# A minibinder on the strands and loops of a cupin domain

The surface this binder covers is a patch of short strands and neighbouring loops on a cupin type-2 domain-containing protein from Aspergillaceae. It is rich in threonine, serine, glycine and proline, so it offers small side chains to pack against and backbone groups for hydrogen bonding. The binder is a helical protein of 64 residues.

Target sequence: MSQPPPQQQNNEQDPPQSTIHPPHNSTPILLPTTTFTGTVYLDLITHSPTASIANVTFTPCARTYWHTHHGGQVIRVTSGSGWICDRGGQARRIKAGDVVWAPPGTTHWHGADEGSVLTHFVVGMGETEWLGEVGEEEYMNRVE

Starting binder: MTKKEQIALEIAKALLKAYLRKNGGKPPTKEELEEYFKKNLKDMPYYLKQAIENIPSIVKEVLK

Backbone model:
Amino acid sequence: MSQPPPQQQNNEQDPPQSTIHPPHNSTPILLPTTTFTGTVYLDLITHSPTASIANVTFTPCARTYWHTHHGGQVIRVTSGSGWICDRGGQARRIKAGDVVWAPPGTTHWHGADEGSVLTHFVVGMGETEWLGEVGEEEYMNRVE
Amino acid sequence: MTKKEQIALEIAKALLKAYLRKNGGKPPTKEELEEYFKKNLKDMPYYLKQAIENIPSIVKEVLK
Repeated sequence: MSQPPPQQQNNEQDPPQSTIHPPHNSTPILLPTTTFTGTVYLDLITHSPTASIANVTFTPCARTYWHTHHGGQVIRVTSGSGWICDRGGQARRIKAGDVVWAPPGTTHWHGADEGSVLTHFVVGMGETEWLGEVGEEEYMNRVE
Repeated sequence: MTKKEQIALEIAKALLKAYLRKNGGKPPTKEELEEYFKKNLKDMPYYLKQAIENIPSIVKEVLK
């Protein structure tokens, strides 16, 4: 007596495809004050369950709340100057040309200096866990 | 004016306000403001163009 061959029931075998996002003259949108302090503009490139890719502009003093990207975050600063701060530390300056890698599970905030915009390209991977607002005292707690 | 133009002018006004805050309220010369916009908007050519072209109205609105 023989057994029938096992059946393959796997629709998940279709391969994912690359997507191409040409440059475009889009209008940014204003981000909500429930996760950002000050005026922040988002120019979304793409969003999926695994990643959001965008250009973001922070006006002077504007910044994120504390947050964690469960898949990590890549930031390439393209214009201006600002700050990034890991939980438990002091803010460190970031400026045009810098690349920041925040590994999965890093809790941090980032934003513009009080005298500059900060514009960056960002890839946020996995779910974003938003925490509390960064008050003025925390915002000013910096390494020179 | 378009919404994108409005956003570009709001960013430029926020920059001028930040300049004034850091410089004790003393206005920049036109040349100082142009250089400040170039520094802050160097990889944002549309926003830089809008800021530079509209310096008189930006200054008037922020300093009135």

Every structure and outcome here is computed, and none rests on a binding measurement.

The binder's first helix runs from target T27 and P28, across Y41 and T59, to P60 and the loop from E114 to V117. Its second helix meets that same loop, and the binder loop that follows lies against target T57, T78, S79 and T119. Replacements are always in the binder, and each candidate is compared with the baseline, the best design up to that point.

## The binder loop and its flanking helices

We begin with M44->F. In the binder loop, M44 packs against the target's strand residues T57 and T119. With this replacement, binding drops sharply, according to the model. No reliable bound arrangement emerges, so there are no new contacts to read. A rigid ring may fit poorly where a flexible methionine can adapt.

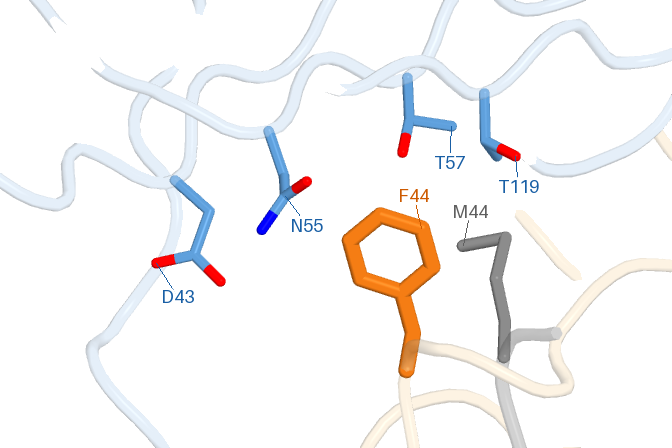
M44->F near target T57 and T119, with the old side chain in gray, the new one in orange and target residues in blue. Each close-up shows one of several predicted models, with close polar atoms joined by dashes; the text goes by what most predictions agree on, which may be fewer bonds.

L15->M changes a first-helix leucine that rests on target S116 and V117. What happens to predicted binding is that it goes down. Methionine keeps only V117, and binder R21 and N40 lose their hydrogen bonds to the backbone of target E114 and V117, respectively. An unbranched chain may support this target loop less well.

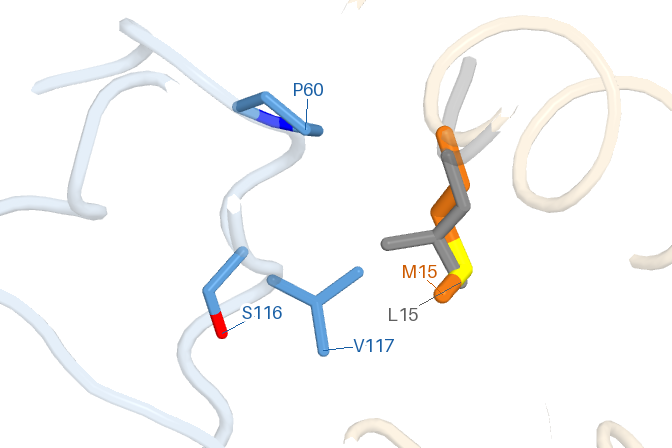
L15->M beside target P60, S116 and V117.

Next comes N40->H, in the second helix. Binder N40 packs on target S116 and V117 and hydrogen-bonds to S116 and the V117 backbone, while its own backbone bonds to target S79. Under this replacement, the modelled interface becomes weaker. Histidine only grazes target G115 and S116, and binder P45 and Y46 find new contacts at target T119 and H24. The ring probably cannot place its polar atoms where the amide does.

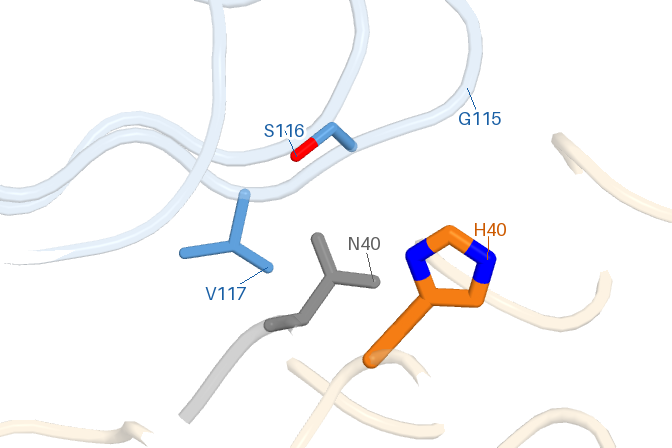
N40->H beside target G115, S116 and V117.

I7->Y alters a first-helix residue that lies against target P28 and Y41. Binding falls steeply in the model. Tyrosine keeps those partners and adds target T27, but binder K4 loses its bond to the target S26 backbone, and binder A18 and N40 lose some packing. The larger ring may displace the helix, so more local contact need not mean a better fit.

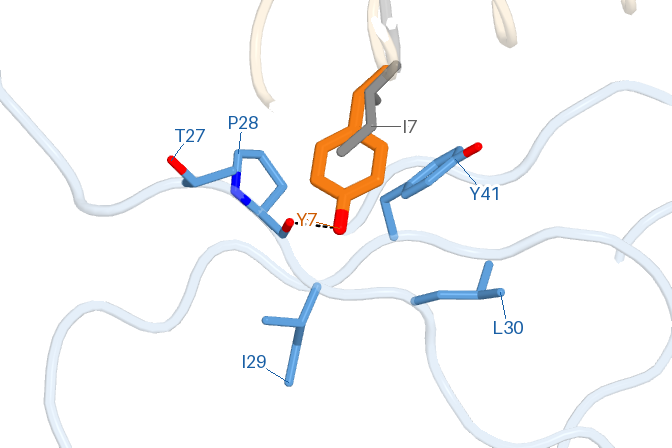
I7->Y among target T27, P28 and Y41.

K42->M concerns a binder loop lysine that only brushes target S79 and A96. Here predicted binding goes up, and M42 enters the baseline. Methionine remains barely in contact with target S79, while binder A18 loses its packing on target G115 and binder R21 its bond to the target E114 backbone. These contacts do not explain the gain.

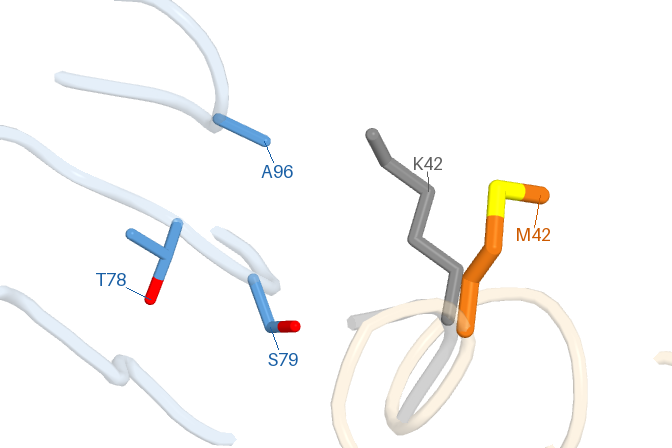
K42->M near target T78, S79 and A96.

Next door is D43->T. Binder D43 packs on target T78 and bonds to target S79 through its own backbone. The interface is predicted to become stronger, so T43 joins M42 in the baseline. Threonine hydrogen-bonds to the target T78 backbone and to S79. Its hydroxyl can donate a hydrogen bond as well as accept one, which probably suits this strand better than a charged carboxylate.

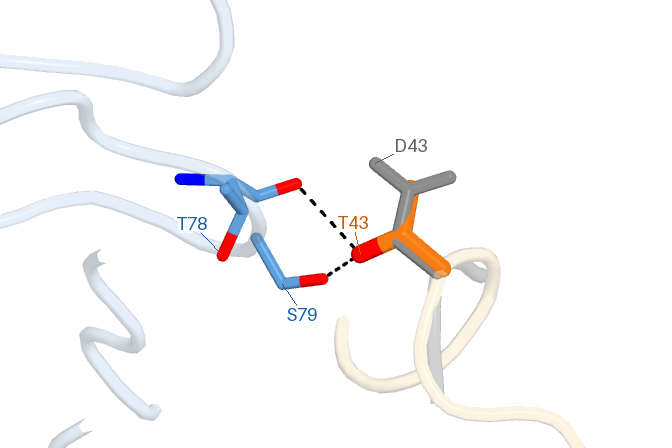
D43->T against target T78 and S79.

## The end of the second helix and the adjoining loop

This candidate combines N40->V and M42->K. In the baseline, binder N40 bonds to target S116 and the V117 backbone and packs on V117, while binder M42 skims target S79. With the pair, binding drops sharply, per the model. Valine packs on target S116 and makes a backbone bond to S79, but the amide's bonds are gone, as is the bond from binder T43 to target S79. Lysine stays peripheral. This candidate alone cannot divide the loss between the replacements.

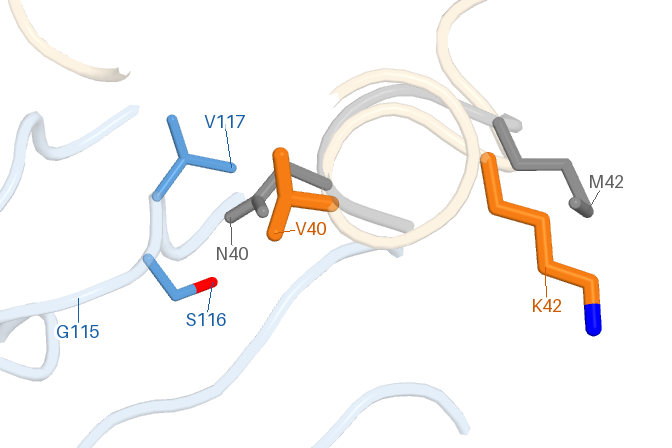
N40->V with M42->K, shown with target G115, S116 and V117.

Now take N40->V by itself, removing the amide that bonds to target S116 and V117. Predicted binding goes far down. Valine packs on target V117 but has no polar side-chain atoms, and binder T43 loses its bond to the target T78 backbone. This replacement is therefore enough for a large loss, probably because packing cannot stand in for the amide's hydrogen bonds.

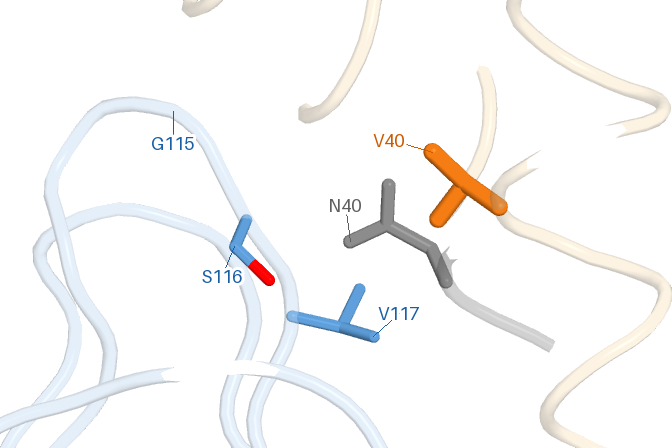
N40->V beside target G115, S116 and V117.

M44->E puts a charge where the baseline methionine packs on target T119. The modelled interface becomes weaker. Glutamate still leans on T119 but forms no hydrogen bond there. Binder Y47 gains packing on target T57, and binder K4 loses its bond to the target S26 backbone. A plausible cost is partly burying a carboxylate without a polar partner.

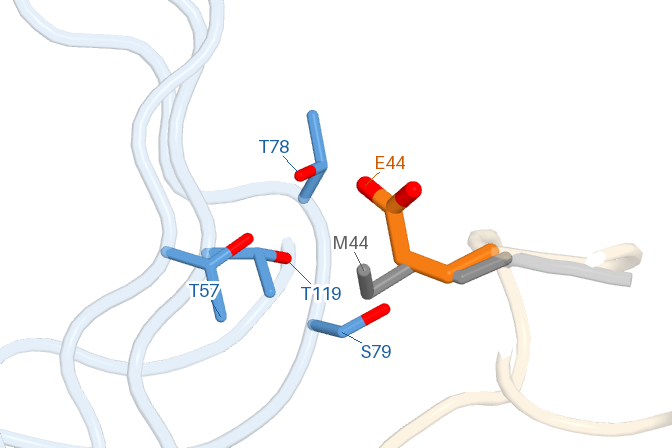
M44->E near target T57, T78, S79 and T119.

## The rim of the interface

K3->R lies at the start of the first helix, where lysine rests on target T27. Binding holds about steady in the model, and the baseline keeps K3. Arginine makes the same contact, which suggests that either long, positively charged side chain can serve at this edge.

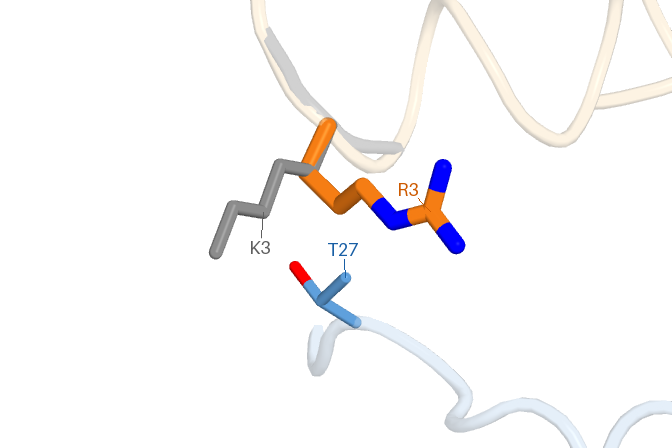
K3->R next to target T27.

M42->K, now on its own, restores the starting lysine where methionine skims target S79. Predicted binding stays put, and M42 is retained. Lysine is equally marginal at S79, and binder K4 loses its bond to the target S26 backbone. The earlier advantage of methionine does not show with binder T43 present, so it may depend on the neighbouring residue.

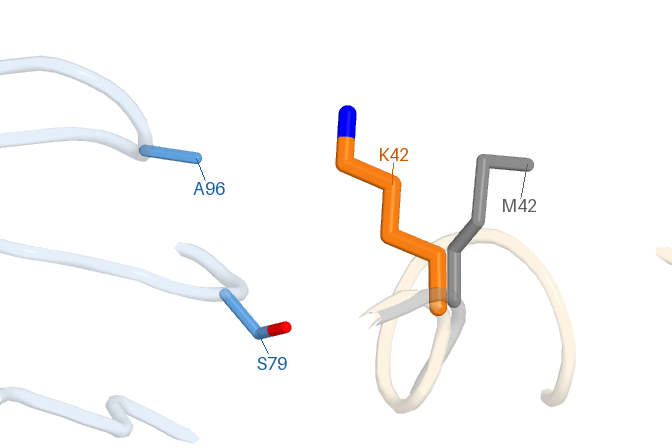
M42->K near target S79 and A96.

## Polar contacts and the first helix

N40->Y puts an aromatic ring in place of the amide that bonds to target S116 and the V117 backbone. Under this replacement, the interface is expected to become much weaker. Tyrosine packs on target G80, S116 and V117 and makes a backbone bond to S79. Yet the amide's bonds vanish, along with those from binder T43 to target T78 and S79. Histidine, valine and tyrosine all give up the asparagine's side-chain bonds, the likely common cause of their losses.

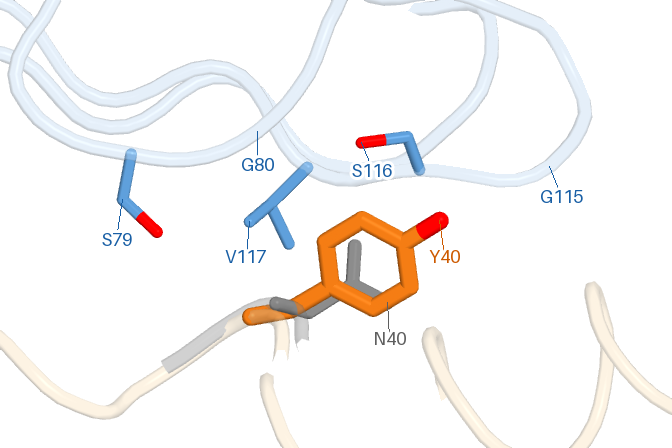
N40->Y among target S79, G80, S116 and V117.

The next candidate pairs E10->Q with T43->W. Binder E10, in the first helix, hardly reaches target Y41, whereas binder T43 bonds to the target T78 backbone and S79. Together they lower binding greatly, according to the model. Glutamine remains marginal, and tryptophan only brushes T78 and S79. The lost hydrogen bonds make the bulky ring the likelier cause, although neither replacement is tested separately.

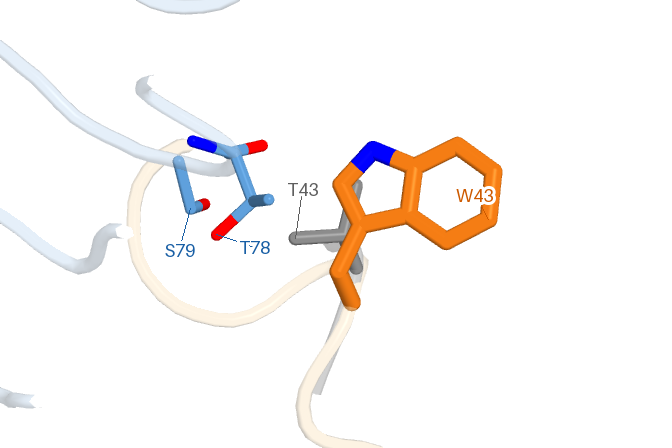
T43->W, from the candidate that also carries E10->Q, beside target T78 and S79.

I7->T puts a smaller, polar residue where isoleucine contacts target P28 and Y41. Predicted binding goes down. Threonine keeps Y41 but no longer reaches P28, and binder K4 loses its bonds to target N25 and the S26 backbone. Taken with the tyrosine result, this suggests that the site prefers a nonpolar side chain of medium size.

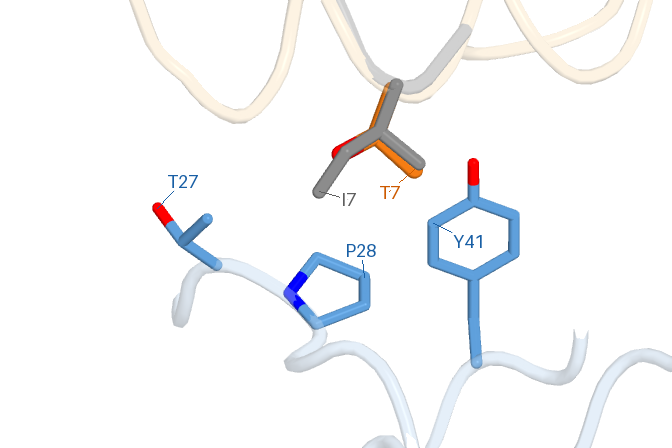
I7->T near target T27, P28 and Y41.

## The target's threonine and serine strands

T43->N and M44->E change adjacent positions in the binder loop. The threonine bonds to the target T78 backbone and S79, and the methionine packs on target T119. Under the pair, the modelled interface becomes stronger, and both replacements enter the baseline.

Binder N43 packs on target T78, bonds to its backbone, and uses its own backbone to bond to target S79. Binder E44 now hydrogen-bonds to target T119 as well as packing on it. Binder I11 and N40 gain packing on target T57 and S116, respectively. Since M44->E alone is unfavorable in the model, asparagine may position the loop so that the carboxylate finds a partner. T43->N is not tested alone, so the credit belongs to the pair.

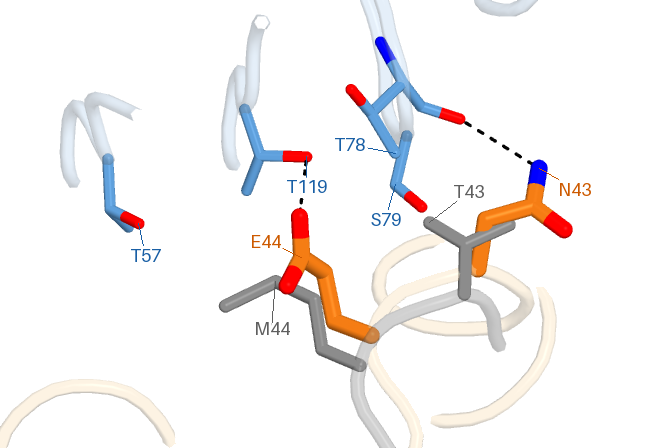
T43->N and M44->E against target T57, T78, S79 and T119.

M42->L exchanges the binder methionine that skims target S79 for a branched side chain. Binding is essentially unchanged, per the model, and M42 stays. Leucine makes just as little contact, consistent with a position that lies mostly outside the interface.

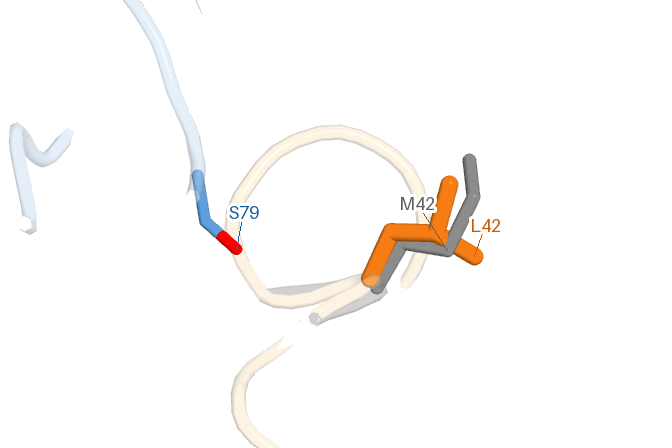
M42->L near target S79.

## The middle of the first helix

A18->D changes a small binder residue that sits against target P60. Predicted binding goes down sharply. The model cannot place this binder with confidence, so any explanation is tentative. Aspartate adds bulk and charge beside a nonpolar proline ring, and the nearby target E114 might also repel it.

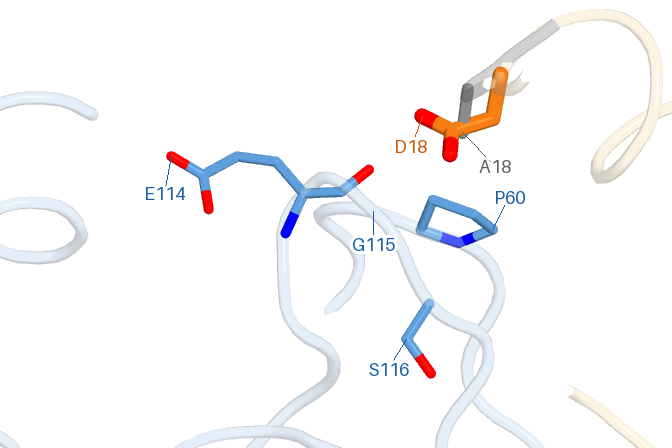
A18->D near target P60, E114, G115 and S116.

L15->I rearranges the branching of the binder side chain that rests on target S116 and V117. The computed interface becomes neither stronger nor weaker, and L15 is kept. Isoleucine contacts only V117, while binder A18 regains target G115. Methionine also loses S116 yet fares worse, so a compact, branched shape may matter more than that particular contact.

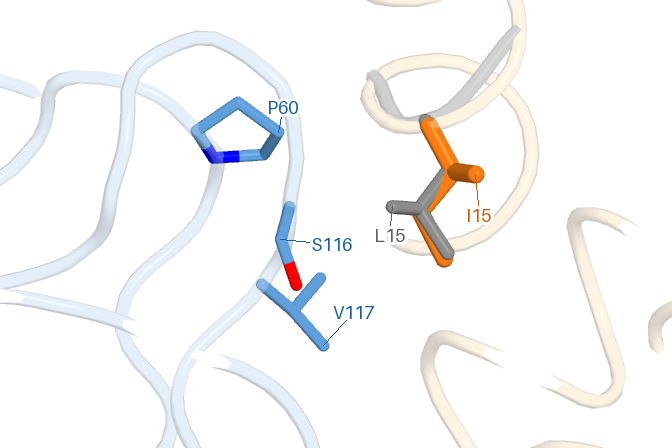
L15->I beside target P60, S116 and V117.

A14->V enlarges the binder alanine that packs on target T59. Binding drops steeply in the model. Valine still touches T59, but binder I11 loses its packing on target T57. The extra methyl groups probably hold the helix away from the surface, and valine is also less favorable in a helix than alanine.

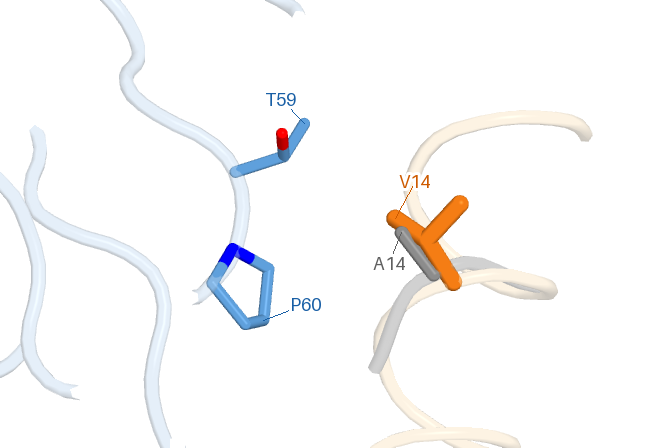
A14->V against target T59 and P60.

## What this target wants from a binder

The best design overall carries K42->M, D43->N and M44->E relative to the start. It is predicted to bind far better than the starting binder, and its interface is modelled with confidence.

Final binder: MTKKEQIALEIAKALLKAYLRKNGGKPPTKEELEEYFKKNLMNEPYYLKQAIENIPSIVKEVLK

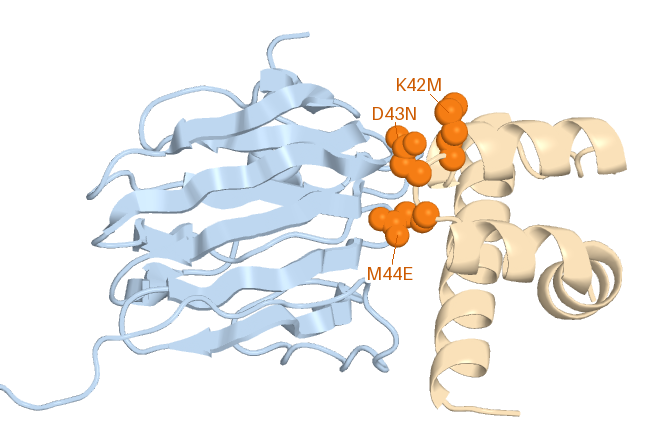
The final complex, with the target in pale blue, the binder in pale orange and the side chains that differ from the start as orange spheres.

Along the binder's first helix, the predictions favor nonpolar side chains closely matched to the available space. Isoleucine suits position 7 against target P28 and Y41, and leucine or isoleucine suits position 15 against target V117. Alanine is favored at 14 and 18, facing target T59 and P60. Binder I11 on target Y41 and T57, Y36 bonded to the target G115 backbone, and Y47 on target T57 also take part, though none is varied here.

In the second helix and its loop, the predictions favor well-placed hydrogen bonds. Binder position 40 calls for asparagine to engage target S116 and the V117 backbone. Position 43 suits a small, neutral polar residue, threonine or asparagine, against target T78 and S79. Glutamate at 44 is favored only in the company of N43, where it bonds to target T119. Binder positions 3 and 42 are more tolerant of the replacements tried.

The predictions argue against aromatic rings at binder positions 7, 40 and 44, and probably 43. They also disfavor valine at 14 or 40, aspartate at 18, threonine at 7 and methionine at 15. On this surface, the modelled gains come with no large increase in side-chain size, and added bulk at the close contacts tends to cost more than it brings.